# Changing a minibinder against bleomycin resistance protein

The target, bleomycin resistance protein: MKFNKLVPELSVSDIDKSIGFYTKILGFKTEYRREESKFIFLSLQGSQIMLEEINGHWETGKLEYPLGRGINFQIEVDDVNKIVESLKKHNYPMKIMPSDNWYRKGKKLLGCREFLVMDPDGYLLRFSQNLGTRTLAGSSKTEHPASKNQS

The starting binder: SDDYSSSDEEERREYLEAFAAWLRNNLDRRRIRAWLESYRGALRGENNPDNREYMREVIAALEALLQ

Here is the predicted structure of the unmutated complex.
């Protein structure tokens, strides 16, 4: 396995609870574990994160919930809706519901479908699906930001 | 309400009840309050009406847990 050049490590309150969330609900794969240190290395479609149960080693100040204040982790995935369906199946709430955004970059529009979810310790995850690009001259009439079938 | 329209509302209610149970079983009261404040902050900045309605429902469920 090749490590990414940046791999965040998150201190968590209960490693087994976090493993259940990341693997069973979000679909992360376990790359390896060090059970004696309550540590796991996870990946999802090229993104990599580490989890370790709170033990004092990484604290830069007093830990207060929600953990990870001021940070979000953008995680690119092929299909945001697959994760959203799993969260709904497991009755796990999203912080912000999925939405499609198209924004200008030069003569192109870049499409992105994103939603936000907090893990059990409050770490903010931003799942993002690349919807591709469009030229401004050829912008589709089907690009309505309105949520036609949202409840 | 009739069976067609009430099925979605009942499904959402069951989802929120299961969510509240998950929080009660997995987070202490201080952590639940932190989640509540996070959703309140998100609501203040949310412009999408469907997201706003969703957040209000989650907030109400969290408030009920803390009473």

All structures and binding effects described here were computed, not measured.

## Serine 38 to proline, asparagine 51 to histidine

In the starting binder, the first template, Ser38 in helix 2 hydrogen-bonded to target Lys95, and Asn51 in helix 3 grazed target Ile96 and Met97. For the complex, this variant was predicted to be roughly affinity-neutral, and the template stayed. It could not be placed confidently on the target, so the tie said little about either change.

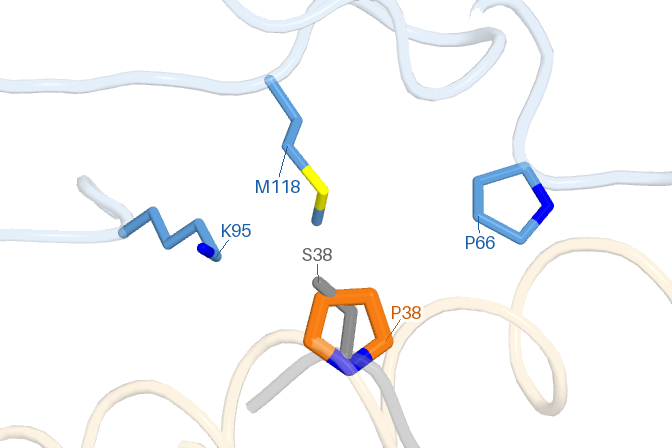
Serine 38 to proline near target Pro66, Lys95 and Met118, with the old side chain gray, the new one orange and target residues blue. Dashes in these pictures mark polar contacts in a single prediction; the text goes by what most predictions agree on, which may be fewer bonds.

## Alanine 18 to tyrosine, asparagine 51 to isoleucine

Binder Ala18, in helix 1, rested against target Asn91, while binder Asn51 brushed target Ile96 and Met97. This variant's predicted binding was weaker than the template's. No reliable pose emerged, though tyrosine may have been too bulky at position 18.

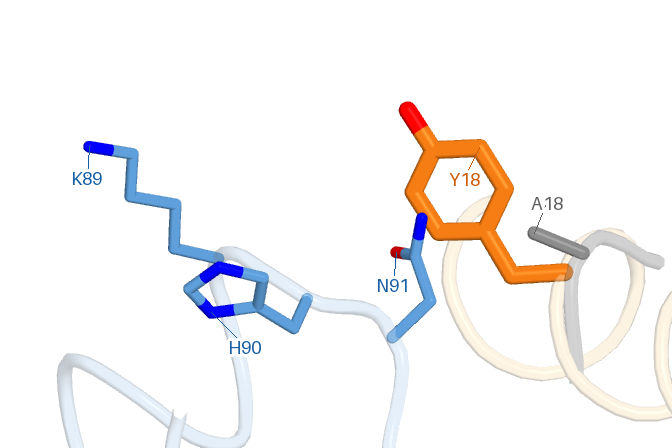
Alanine 18 to tyrosine, overlaid on the template's pose, near target Lys89, His90 and Asn91.

## Alanine 18 to glycine, arginine 31 to glutamate

Binder Ala18 touched target Asn91, and binder Arg31, in helix 2, lay against target Tyr65. These changes raised predicted affinity, and the variant became the template. Gly18 only skimmed Asn91, Glu31 still met Tyr65, and binder Asn51 gained a hydrogen bond to the backbone of target Met97. The binder may have settled more favorably, but neither change could be credited alone.

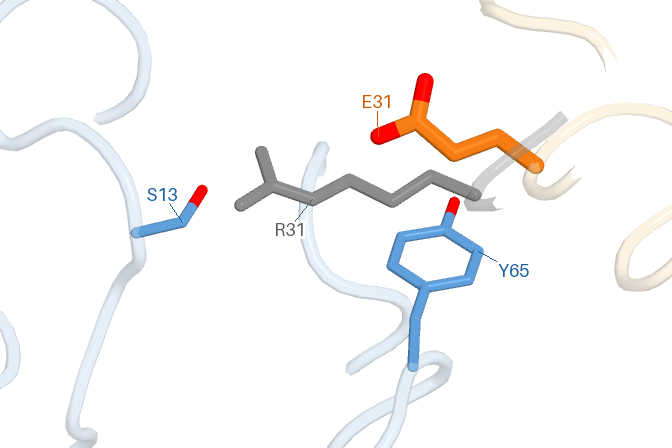
Arginine 31 to glutamate near target Ser13 and Tyr65.

## Glutamate 31 to methionine, glycine 45 to leucine

Binder Glu31 contacted target Tyr65, whereas binder Gly45, in helix 2, had no lasting partner. The variant was computed to be about affinity-neutral and was not kept. Met31 preserved the contact, and Leu45 made none. Binder Ala34 reached target Pro66 and binder Tyr39 reached target Met118, but binder Trp35 lost its packing and hydrogen bond with Tyr65. Gains and losses perhaps cancelled.

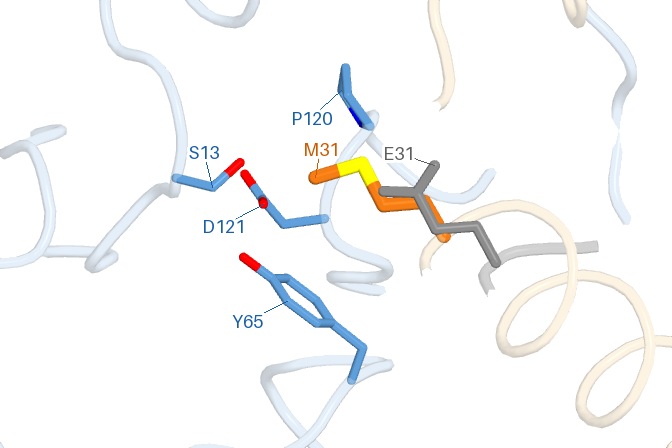
Glutamate 31 to methionine near target Ser13, Tyr65, Pro120 and Asp121.

## Arginine 12 to methionine, tryptophan 22 to phenylalanine, asparagine 48 to aspartate

In binder helix 1, Arg12 grazed target Met97, and Trp22 covered target Asn91, Tyr92 and Pro93. The binder's loop residue Asn48 had no steady contact. Modelled binding was stronger than the template's, so all three changes were carried forward. Met12 packed against Met97, Phe22 kept the tryptophan's partners, and Asp48 remained unengaged. The nonpolar pairing of methionines plausibly helped, although it was not tested alone.

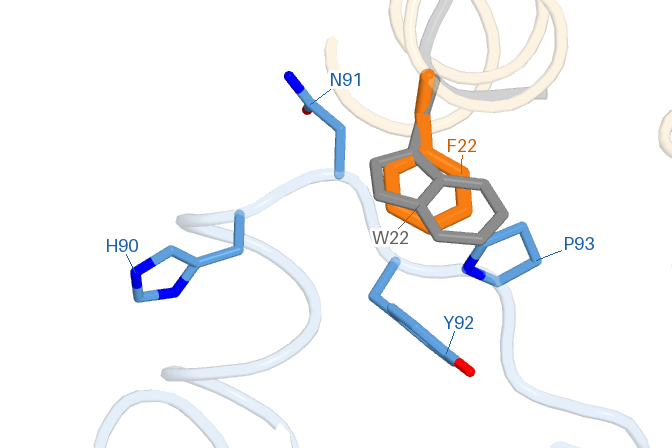
Tryptophan 22 to phenylalanine near target His90, Asn91, Tyr92 and Pro93.

## Glycine 18 to alanine, phenylalanine 22 to histidine, aspartate 28 to threonine

Binder Gly18 skimmed target Asn91, Phe22 spanned target Asn91 through Pro93, and the binder's loop residue Asp28 was unengaged. Together the changes lowered predicted affinity sharply. Ala18 and His22 both met Asn91, but His22 missed Tyr92 and Pro93, and Thr28 found no partner. Binder Tyr15 also lost target Asn91 and Met94. A polar ring probably suited this largely nonpolar patch poorly.

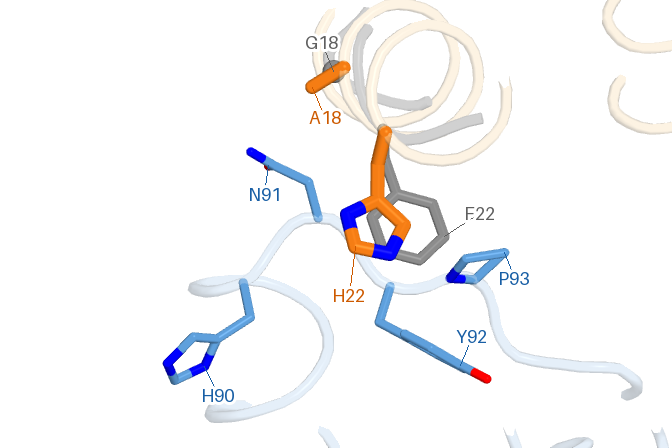
Phenylalanine 22 to histidine and glycine 18 to alanine near target His90, Asn91, Tyr92 and Pro93.

## Tyrosine 39 to valine, methionine 55 to asparagine

Binder Tyr39, in helix 2, hydrogen-bonded to the backbone of target Met94 and packed against that residue, Lys95 and Met118. Binder Met55, in helix 3, touched target Ile96. The variant was predicted to be strongly affinity-reducing. Its pose was uncertain, but both shorter side chains likely gave up nonpolar packing.

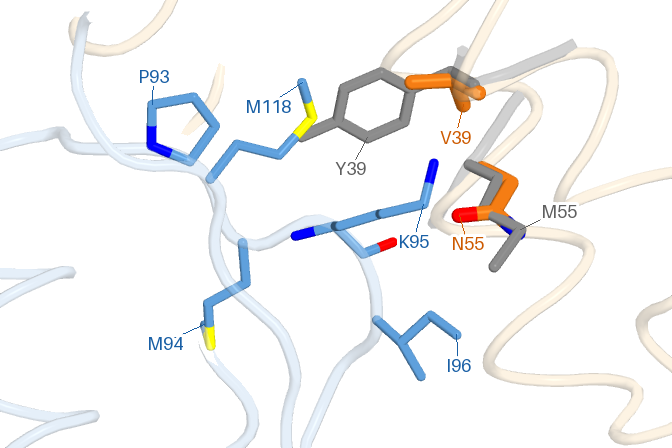
Tyrosine 39 to valine and methionine 55 to asparagine near target Pro93, Met94, Lys95, Ile96 and Met118.

## Glutamate 14 to aspartate, glycine 18 to alanine, glutamate 46 to arginine

Binder Glu14 and Gly18, in helix 1, brushed target Asn91, and the binder's loop residue Glu46 brushed target Ile96. Computed binding was weaker than the template's. Ala18 pressed against Asn91, while Asp14 and Arg46 had no steady partners. These small differences did not clearly explain the decline.

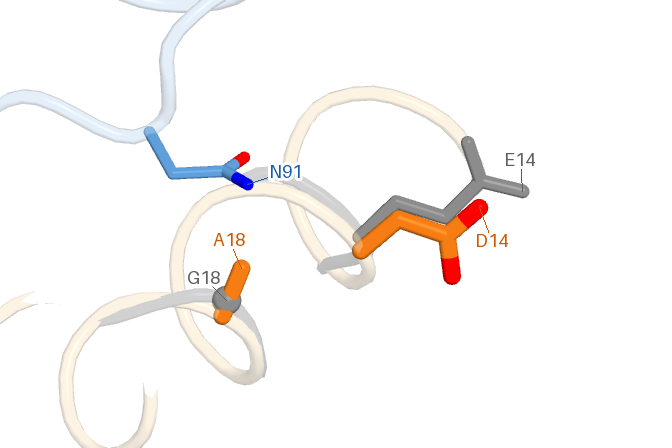
Glycine 18 to alanine and glutamate 14 to aspartate beside target Asn91.

## Tyrosine 15 to phenylalanine, tryptophan 35 to proline

Binder Tyr15 packed against target Lys88, Asn91, Tyr92 and Met94, hydrogen-bonding to the backbones of Tyr92 and Met94. Binder Trp35 hydrogen-bonded to target Tyr65 and touched it, Tyr92, Pro93 and Met118. The changes greatly lowered predicted affinity. No trustworthy pose was found. Phenylalanine lacks the hydroxyl, and proline removes a large ring and can disrupt a helix, so either could have been responsible.

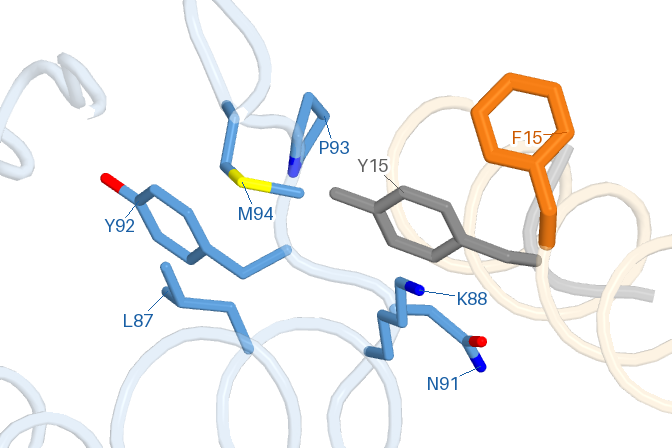
Tyrosine 15 to phenylalanine, overlaid on the template's pose, near target Leu87, Lys88 and Asn91 through Met94.

## Glycine 18 to alanine, phenylalanine 22 to tyrosine, alanine 34 to leucine

Binder Gly18 grazed target Asn91, Phe22 covered target Asn91 through Pro93, and Ala34, in binder helix 2, touched target Tyr65. The variant was modelled as strongly affinity-reducing. Its placement was unreliable, though three larger side chains may have crowded the interface. Every return to Ala18 had fared worse, but always alongside other changes.

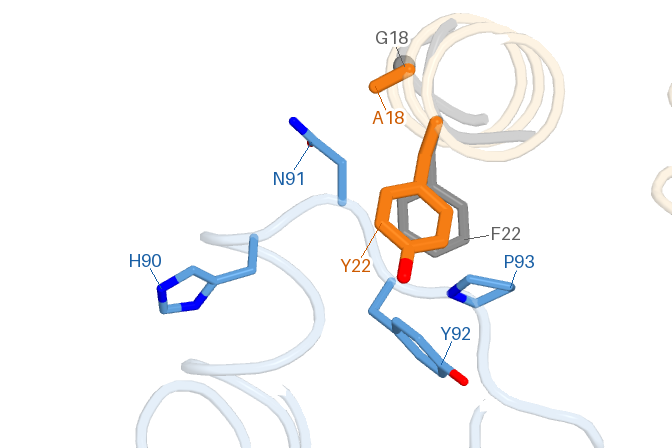
Phenylalanine 22 to tyrosine and glycine 18 to alanine near target His90, Asn91, Tyr92 and Pro93.

## Phenylalanine 19 to methionine, alanine 34 to valine

Binder Phe19, in helix 1, rested on target Pro93, and binder Ala34 on target Tyr65. Predicted binding was far stronger than the template's, and this variant replaced it. Met19 kept Pro93, which binder Leu23 now also touched, and Val34 reached both Tyr65 and target Pro66. Binder Asn26 lost a backbone hydrogen bond to target Lys17. Flexible methionine and compact valine probably improved the nonpolar fit, in unknown shares.

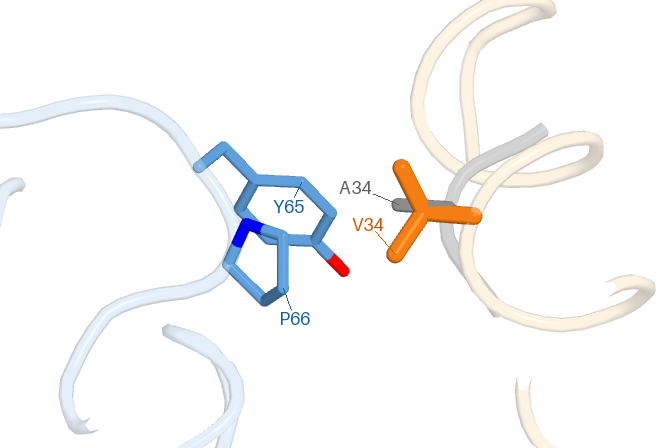
Alanine 34 to valine beside target Tyr65 and Pro66.

## Glutamate 11 to lysine, alanine 42 to leucine, methionine 55 to phenylalanine

Binder Glu11 sat near the like-charged target Glu85, Ala42 grazed target Lys95, and Met55 packed against target Ile96. These changes lowered computed affinity sharply. Lys11 found no steady partner, Leu42 leaned on Lys95, and Phe55 left Ile96 and merely brushed Lys95. Binder Ser38 and Tyr39 lost packing, and Asn51 lost its hydrogen bond. Added bulk may have pushed helices 2 and 3 out of position.

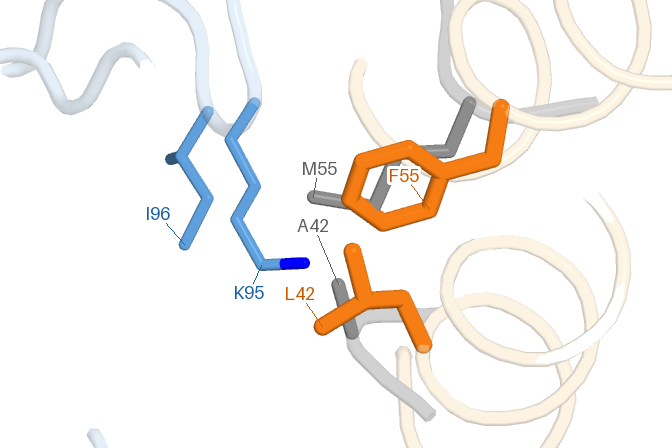
Methionine 55 to phenylalanine and alanine 42 to leucine near target Lys95 and Ile96.

## Leucine 23 to tyrosine, valine 34 to alanine, tyrosine 54 to valine

Binder Leu23 touched target Pro93, and Val34 touched target Tyr65 and Pro66. Binder Tyr54, in helix 3, packed against target Met94 and Met97 and hydrogen-bonded to the Met94 backbone. The variant was predicted to be strongly affinity-reducing. No dependable pose resulted, but valine could not replace the tyrosine's hydroxyl or reach, and the other changes may have compounded the loss.

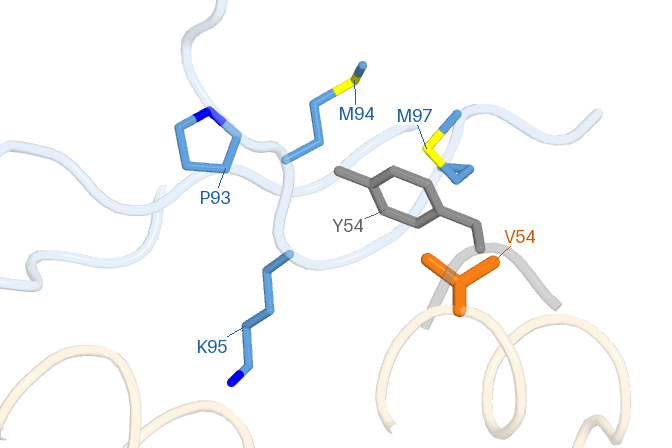
Tyrosine 54 to valine near target Pro93, Met94, Lys95 and Met97.

## Tyrosine 15 to asparagine, serine 38 to threonine, aspartate 50 to glutamate

Binder Tyr15 packed and hydrogen-bonded along the target loop around Tyr92. Binder Ser38 hydrogen-bonded to target Lys95 and touched target Met118, while binder Asp50 skimmed target Met97. Modelled binding was far weaker than the template's. Asn15 held no steady contact, Thr38 touched Lys95 and Met118 without the hydrogen bond, and Glu50 still skimmed Met97. Binder Met12 and Met55 lost their partners too, suggesting that Tyr15 may have anchored the wider interface.

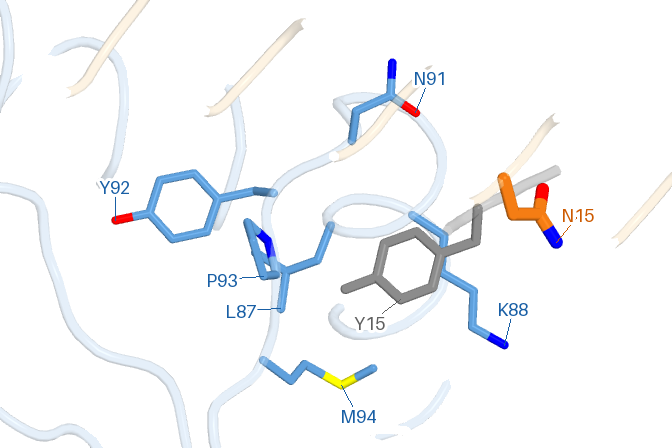
Tyrosine 15 to asparagine near target Leu87, Lys88 and Asn91 through Met94.

## Methionine 12 to phenylalanine, tryptophan 35 to isoleucine, asparagine 51 to threonine

Binder Met12 and Asn51 both touched target Met97, with Asn51 hydrogen-bonding to its backbone. Binder Trp35 bridged target Tyr65, Pro93 and Met118 and hydrogen-bonded to Tyr65. The changes greatly lowered predicted affinity. Phe12 kept Met97, but Ile35 retained only packing with Tyr65, and Thr51 disengaged. The binder shifted: its Leu27 reached Tyr65 and its Tyr39 bonded to the target's Lys95 backbone, while its Tyr15 lost packing with target Asn91 and Tyr92. Isoleucine was probably too small to replace the bridge.

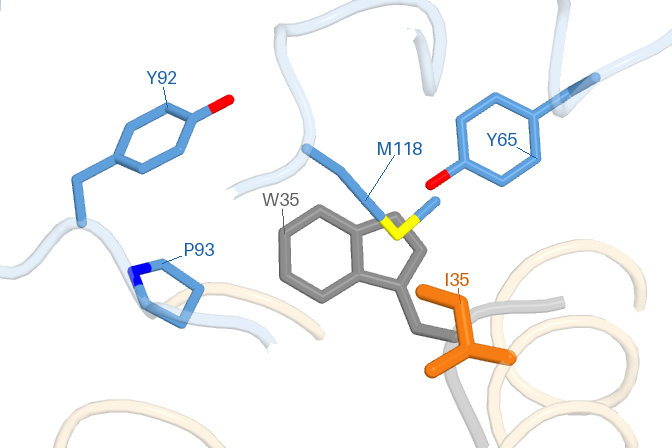
Tryptophan 35 to isoleucine near target Tyr65, Tyr92, Pro93 and Met118.

## Phenylalanine 22 to methionine, glutamate 46 to leucine

Binder Phe22 covered target Asn91 through Pro93, and binder Glu46 grazed target Ile96. The variant was computed to be affinity-reducing. Met22 kept the same partners. Leu46 packed against Ile96, which binder Met55 lost, and binder Tyr39 replaced Ser38 against target Met118. These exchanges offered no clear explanation, though a flat ring may fit position 22 better.

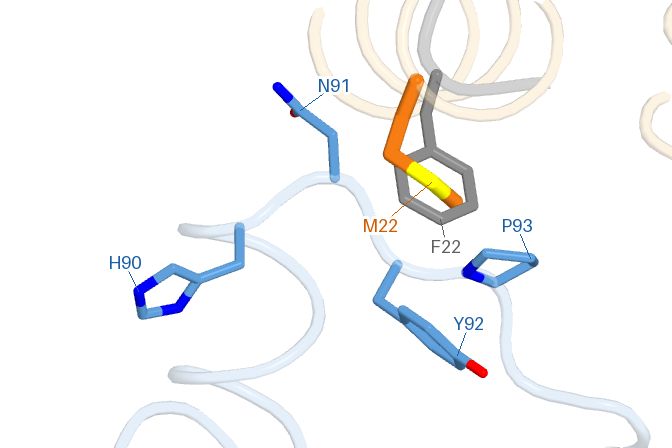
Phenylalanine 22 to methionine near target His90, Asn91, Tyr92 and Pro93.

## Tyrosine 39 to phenylalanine, glutamate 46 to valine

Binder Tyr39 packed against target Met94 and Lys95 and hydrogen-bonded to the Met94 backbone, while binder Glu46 brushed target Ile96. Predicted binding was about on par with the template's, which was retained. Phe39 kept the packing without the hydrogen bond, and Val46 still only brushed Ile96. The ring apparently mattered more than its hydroxyl.

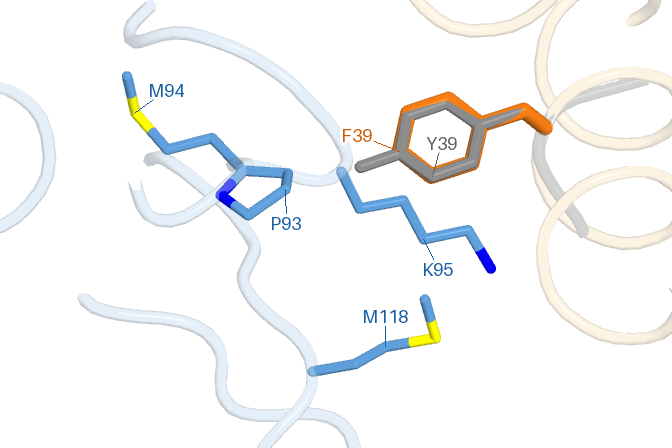
Tyrosine 39 to phenylalanine near target Pro93, Met94, Lys95 and Met118.

## The final design and what the predictions favored

The best design was the template made by phenylalanine 19 to methionine and alanine 34 to valine, which also carried Met12, Gly18, Phe22, Glu31 and Asp48. It was predicted to bind far more strongly than the starting binder, with a confidently modelled interface.

Its sequence: SDDYSSSDEEEMREYLEGMAAFLRNNLDRREIRVWLESYRGALRGENDPDNREYMREVIAALEALLQ

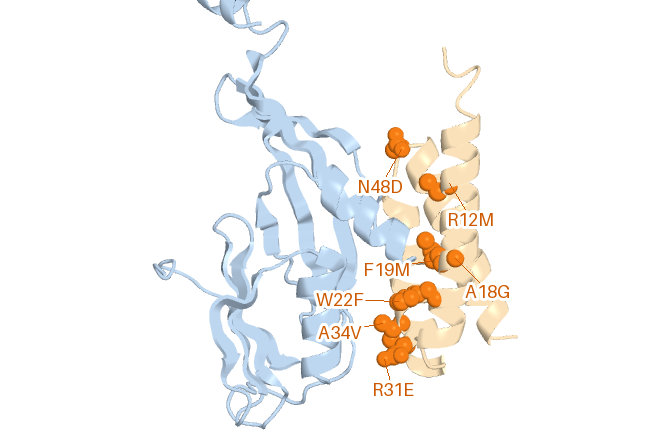
The final complex, with the target pale blue, the binder pale orange and side chains differing from the start as orange spheres.

The predictions favored a binder that enclosed the target's Asn91 to Met97 stretch and reached across to its Tyr65, Pro66 and Met118. On the binder, tyrosines at 15 and 54 combined packing with hydrogen bonds to the target backbone, Trp35 bridged the two regions, and position 39 accepted either tyrosine or phenylalanine. Binder Ser38 and Asn51 supplied hydrogen bonds to target Lys95 and Met97.

Well-fitted nonpolar side chains completed the favored surface: binder Met19, Phe22 and Leu23 around target Pro93, Val34 against target Tyr65 and Pro66, Met12 against target Met97, and Met55 against target Ile96. Glycine was preferred at binder position 18, while position 31 tolerated glutamate or methionine.

The predictions disfavored variants that shrank the binder's aromatics at 15, 35, 39 or 54, put a more polar ring at 22, or added bulk at 18, 23, 42 or 55. Because changes always came in groups, each single-position preference remained an inference.